Designing a minibinder against an EthD domain protein

An arginine on a loop, right beside a proline, marks this site on an EthD domain-containing protein from Actinomycetes. The surrounding surface is mostly helical and rich in charged side chains. The binder, 68 residues long, meets it with two helices.

Target: MSEPNSAKPGVFLVRAEVRDDLRDDFDHWYETDHLPLVIKTLGATSGRRYWSVTNPGVHFAEYEFDDLDSLVEVVGSPRLQPLLDEFDSRWPDGVVRTREILEAAGAGR

Starting binder: MTALEIMNEIIALVEIPFTIKKVLILKKMEKSKDPEEKKELEKLYDETSKERFEAIDKLDEIFEKIKQ

Folding the sequences together gives this model.
């Protein structure tokens, strides 16, 4: 390979376990406020949300980037912390999160 | 420092006061026992989100012009 991570897409993936009584409020807030804000703030190309069918109460937010290097830079930058602070203040308990930075590895049909 | 690193710093500096304001609104809503006050605070929260989004849009426009 001539250049690592050159022109490779990436995904910032956020998994949240949401307590059952918070689900409707979390769903509405994520749709109307948080998803568009994260897309804009981190410069993602797009974003998509999912509720897990197999693990009820688990939510995924998927933020797509055309360039993995840009994704790694932005997520490691000061842009991220204010988003985390707001999230934690809005959901002080009842929501547990993990985050992943994913390198595109292939696609199928 | 690269242009991208500078842009990241500027965007972070712009969003911090909006984040602080939204957090303070949330704390007031949590303490409030007045449904009318909560409704006004929700409106302010939503308006603050719109203002933050608009501020980032303006920065994006500026950065695009500088790249030209």
């Amino acid at each position: 390979m001539s250049e690592p991570n050159s022109a490779k897409p990436g995904v910032f993936l956020v998994r949240a376990e949401v307590r059952d009584d918070l689900r409707d409020d979390f769903d509405h807030w994520y749709e109307t406020d948080h998803l568009p804000l994260v897309i804009k703030t981190l410069g993602a190309t797009s974003g998509r949300r999912y509720w897990s069918v197999t693990n009820p109460g688990v939510h995924f937010a998927e933020y797509e980037f055309d360039d993995l290097d840009s994704l790694v830079e932005v997520v490691g930058s000061p842009r991220l912390q204010p988003l985390l602070d707001e999230f934690d203040s809005r959901w002080p308990d009842g929501v547990v999160r993990t985050r992943e930075i994913l390198e595109a590895a292939g696609a199928g049909r | 420092m690269t242009a991208l690193e500078i842009m990241n710093e500027i965007i972070a500096l712009v969003e911090i006061p909006f984040t602080i304001k939204k957090v303070l609104i949330l704390k007031k809503m949590e303490k409030s026992k007045d449904p009318e006050e909560k409704k006004e605070l929700e409106k302010l929260y939503d308006e603050t989100s719109k203002e933050r989004f608009e501020a980032i849009d303006k920065l994006d426009e500026i950065f695009e012009k500088i790249k030209q």

All structures and binding effects here are computed rather than measured, and they may be mistaken. Each step makes one or more swaps in the parent, the best binder up to that point, and is judged against it.

1. What does R52G+F53D do on the binder's second helix? Predicted binding is essentially unchanged, and the parent stays. Glycine gives up the arginine's contact with target L37 and salt bridge to target E86. Aspartate trades the ring's packing against target P36 and K40 for a salt bridge to K40. The binder shifts position, and gains may offset losses.

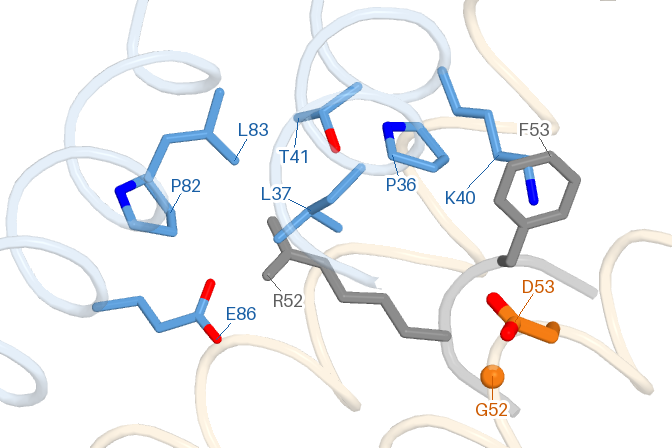
R52G+F53D near target P36, L37, K40 and E86, with old side chains gray, new ones orange and target residues blue. Throughout, dashed lines are the polar contacts of just the one model drawn; the text follows the consensus of the predictions, so the two can differ.

2. How does E9D+Y45F fare? It is a poorer predicted binder and is dropped. Binder E9, on the first helix, only grazes target P78, while Y45, on the second, hydrogen-bonds to target W29 and E86. The variant cannot be placed reliably. Losing the tyrosine hydroxyl is a plausible cause, but neither swap is tested alone.

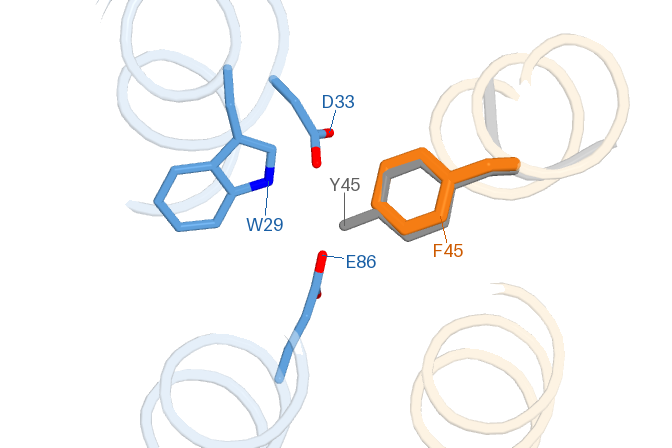
Y45F with target W29, D33 and E86.

3. What follows from L26N on the first helix? Computed binding goes up sharply, making this the new parent. Leucine simply rests against target S89 and R90, whereas asparagine keeps that packing and hydrogen-bonds to both. An amide seems to suit this polar patch better than a hydrocarbon. Elsewhere, binder E15 and E42 gain salt bridges to target R79 and R90, respectively, while binder R52 loses its bridge to target E86.

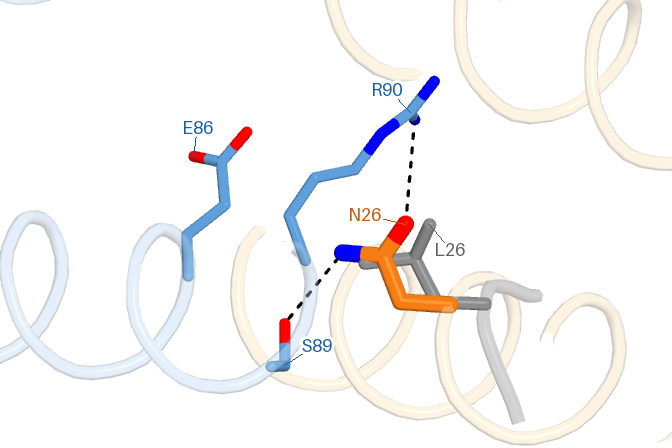
L26N with target E86, S89 and R90.

4. Does E9M make a difference? Predicted binding stays about level, so the swap is not kept. Methionine lies against target P78 just as glutamate does, suggesting that this contact does not depend on charge.

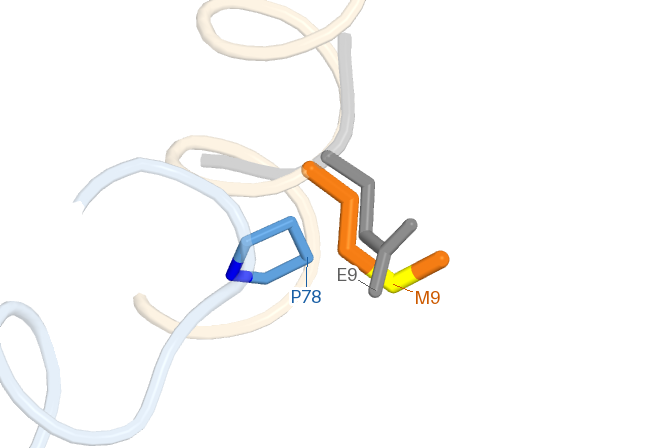
E9M with target P78.

5. What is the effect of S49D on the second helix? Computed binding hardly moves, and the parent stands. Serine's hydrogen bond to target D33 gives way to a negative charge near target D33 and E86. That looks unfavorable, so these contacts do not explain the tie, though a new hydrogen bond from binder T19 to target E86 may compensate.

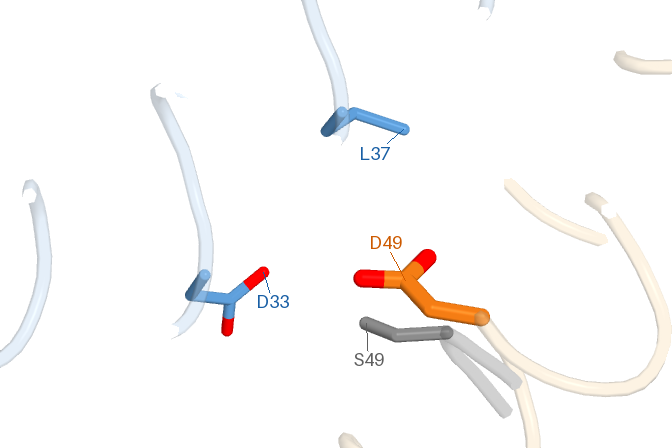
S49D with target D33 and L37.

6. What happens with T19F on the first helix? It is predicted to destabilize the complex severely and is discarded. Threonine sits against target P82, but with phenylalanine no dependable binding arrangement emerges. The ring may be too bulky to fit beside the target helix.

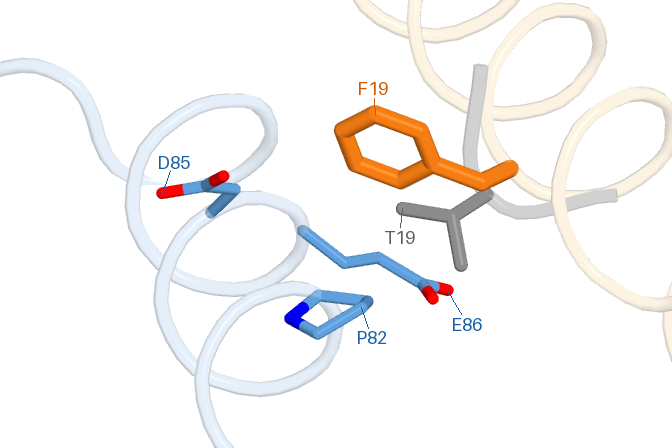
T19F with target P82, D85 and E86.

7. How does V23L compare, one turn along? Predicted binding is greatly reduced, and valine stays. Both side chains touch target S89, so the local contact does not explain the drop. The longer leucine may nudge the binder, since binder E15 loses its salt bridge to target R79 and binder R52 swaps a hydrogen bond to target T41 for a bridge to target E86.

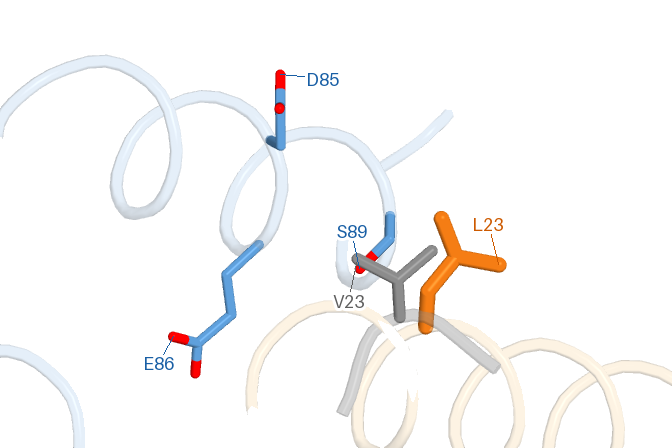
V23L with target D85, E86 and S89.

8. What comes of V23Y+S49N? The pair is predicted to diminish binding greatly and is set aside. In the parent, V23 meets target S89 and S49 hydrogen-bonds to target D33; the variant has no trustworthy placement. Steps 5 and 7 make bulk at position 23 the likelier cause, without proving it.

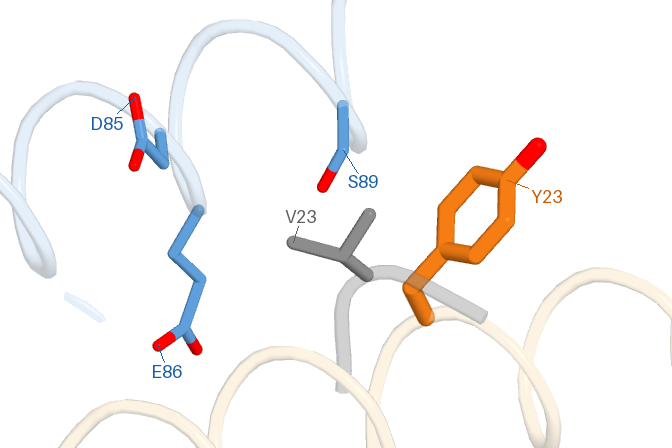
V23Y with target D85, E86 and S89.

9. Where does N8D, early in the first helix, lead? It is predicted to stabilize the complex and joins L26N in the parent. Like asparagine, aspartate lies against target S77 and R79, but it adds a salt bridge to R79 with almost no change in shape. That attraction apparently outweighs repulsion from nearby target E73.

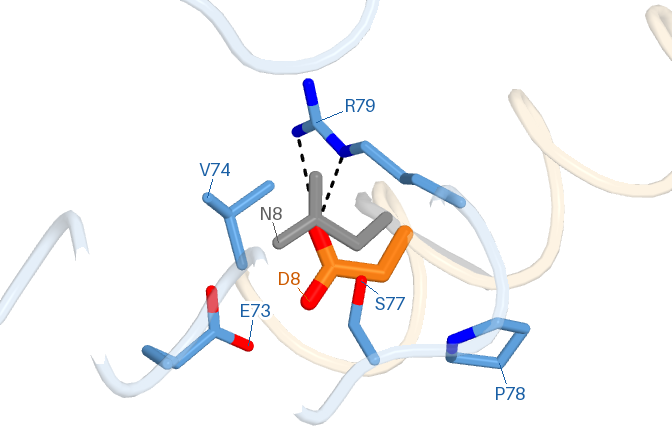
N8D with target E73, S77, P78 and R79.

10. What does I56V do on the second helix? Computed binding falls steeply, so isoleucine remains. Isoleucine presses against target K40, which valine, one carbon smaller, scarcely reaches. Binder L4 and D8 also lose packing against target E73, S77 and R79, suggesting that this support helps seat the whole binder.

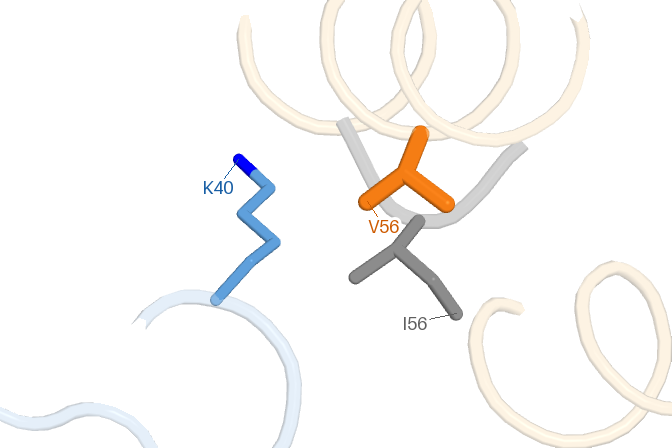
I56V with target K40.

11. How does T19Y turn out? It is a far poorer predicted binder and is not kept. Threonine touches target P82, while the tyrosine variant, like the phenylalanine one, cannot be positioned with confidence. Adding a hydroxyl does not appear to make a ring acceptable here.

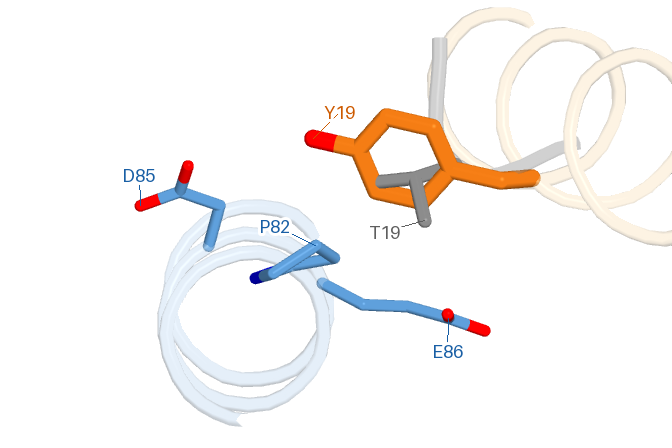
T19Y with target P82, D85 and E86.

12. What about I11V+R52N, a swap on each helix? Together they are predicted to boost binding strongly, and both are carried forward. Valine keeps isoleucine's contact with target R79. Asparagine keeps arginine's contact with target L37 but not its hydrogen bond to target T41. Binder E15 now settles against target T41 and R79, and binder T19 against target E86, although binder K22 loses its salt bridges to target D33 and E86. Smaller side chains may allow a closer fit, but neither swap can be credited alone.

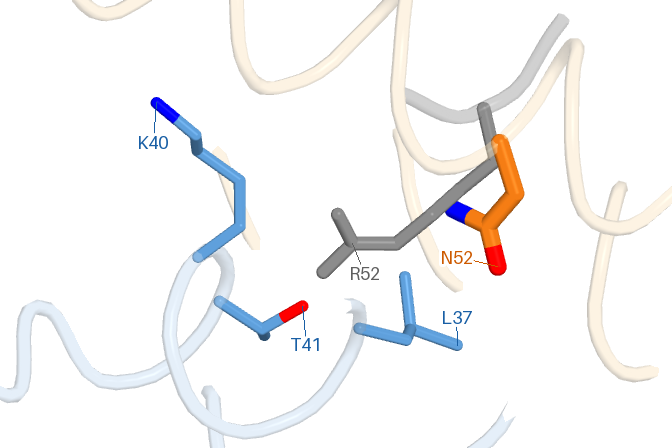
R52N with target L37, K40 and T41.

13. Does N26Q change matters? Predicted binding is reduced, and asparagine stays. Glutamine still touches target R90 but loses both packing and hydrogen bonding with target S89. Its extra carbon probably carries the amide out of position.

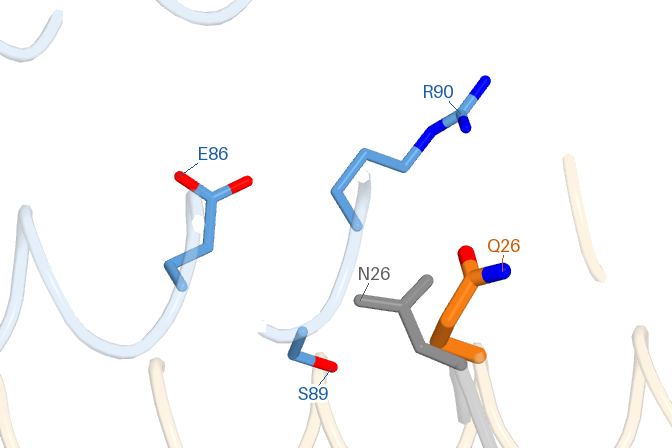
N26Q with target E86, S89 and R90.

14. What does F53Y bring? Predicted binding is virtually the same, leaving the parent in place. Either ring lies across target P36, L37 and K40, and the added hydroxyl finds no new partner.

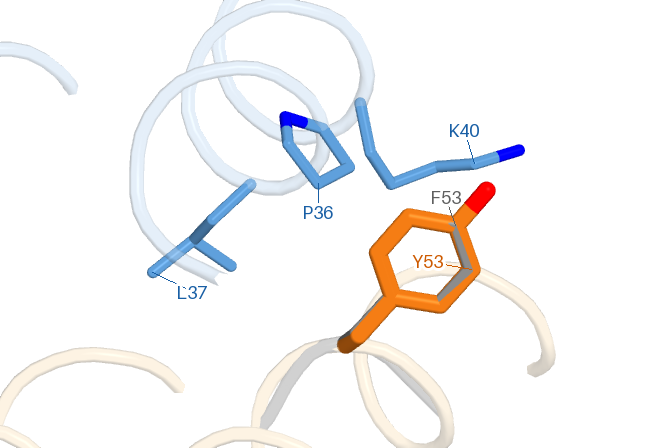
F53Y with target P36, L37 and K40.

15. What is the result of D8E? Computed binding goes down drastically, and aspartate is retained. Aspartate nestles against target S77 and R79 and forms a salt bridge to the arginine, but glutamate yields no credible model of the complex. Since the charge is identical, length seems to be the problem.

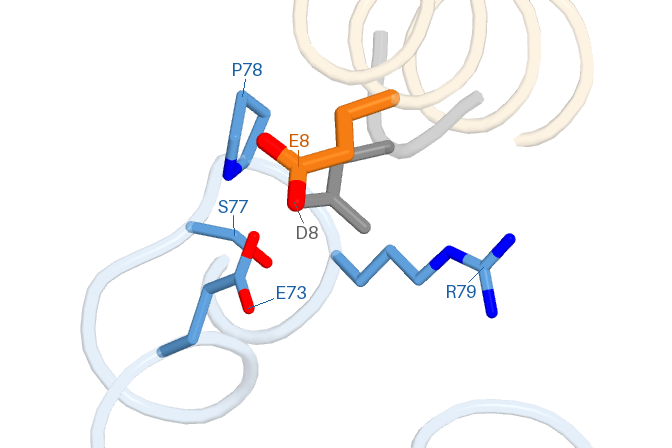
D8E with target E73, S77, P78 and R79.

16. How does T19L perform? It is predicted to destabilize the complex badly and is rejected. Leucine keeps threonine's contacts with target P82 and E86 and also reaches target L37 and L83, while binder Y45 stops packing against target E86. The added contacts do not account for the loss, but as with the aromatic swaps, extra bulk may disturb the fit.

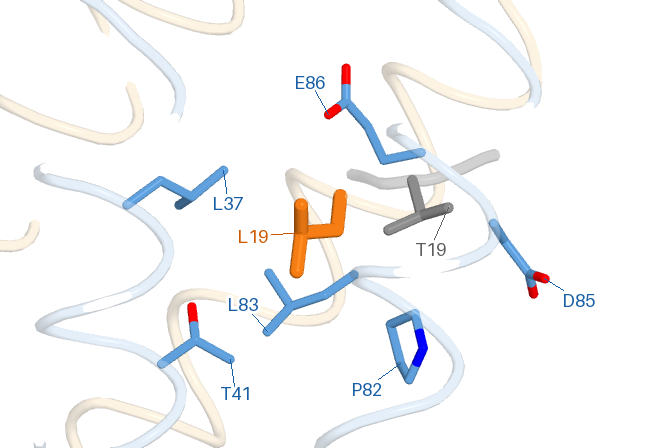
T19L with target L37, P82, L83 and E86.

17. What does A12V do on the first helix? Computed binding goes down, so alanine stays. Alanine touches target P78, and valine extends to target R79 too. However, binder E15 loses contact with target T41 and R79, and binder T19 with target E86, as though valine props the helix away.

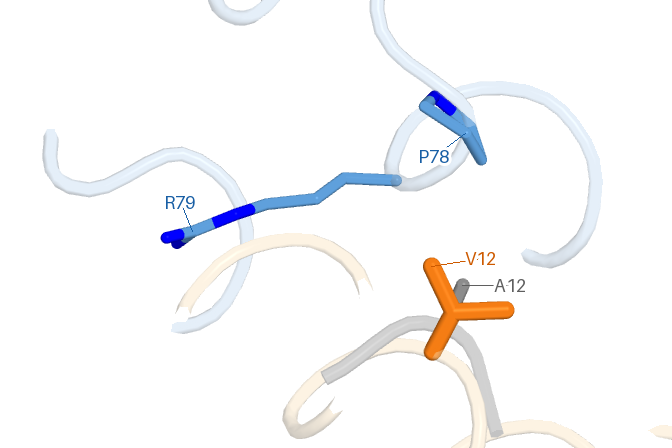
A12V with target P78 and R79.

18. What happens with E15Q? Predicted binding is about unchanged, and the parent is kept. Glutamate touches target T41, R79 and P82, and glutamine only P82, while binder K22 regains a salt bridge to target E86. The charge at position 15 appears dispensable here.

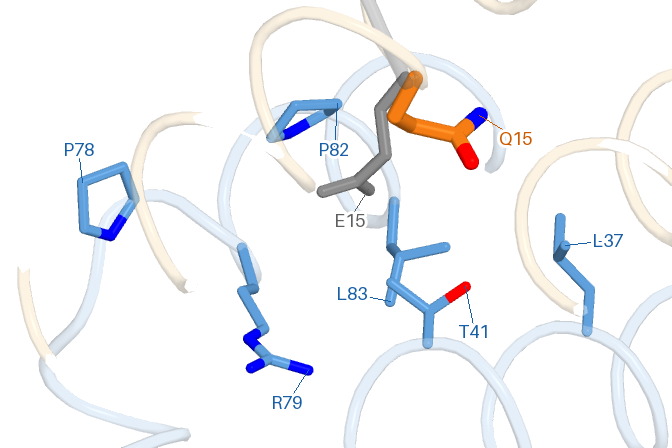
E15Q with target T41, R79 and P82.

The best design overall comes from step 12 and carries N8D+I11V+L26N+R52N. It is a far better predicted binder than the starting sequence, and its interface is modelled with confidence.

Final binder: MTALEIMDEIVALVEIPFTIKKVLINKKMEKSKDPEEKKELEKLYDETSKENFEAIDKLDEIFEKIKQ

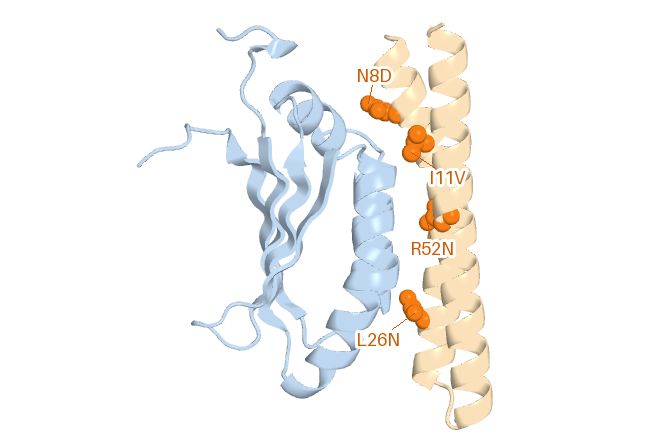
The whole final complex, with the target pale blue, the binder pale orange and side chains that differ from the start as orange spheres.

What does this target want from a binder? On the first helix, the predictions favor short polar side chains with exact reach: aspartate at position 8 for target R79, and asparagine at 26 for target S89 and R90. Between them, they favor compact residues, with A12 facing target P78, T19 facing target P82 and E86, and V23 facing target S89. They also favor V11 and N52 as a pair.

On the second helix, the predictions favor isoleucine at 56 against target K40, which also forms salt bridges with the untested binder D57 and D60. Either phenylalanine or tyrosine serves at 53, and Y45 is probably worth keeping for its hydrogen bond to target E86. Binder positions 9, 15 and 49 tolerate the single swaps tried. The predictions argue against lengthening 8 or 26, enlarging 12, 19 or 23, or shortening 56, even when a swap keeps the same chemistry or adds contacts.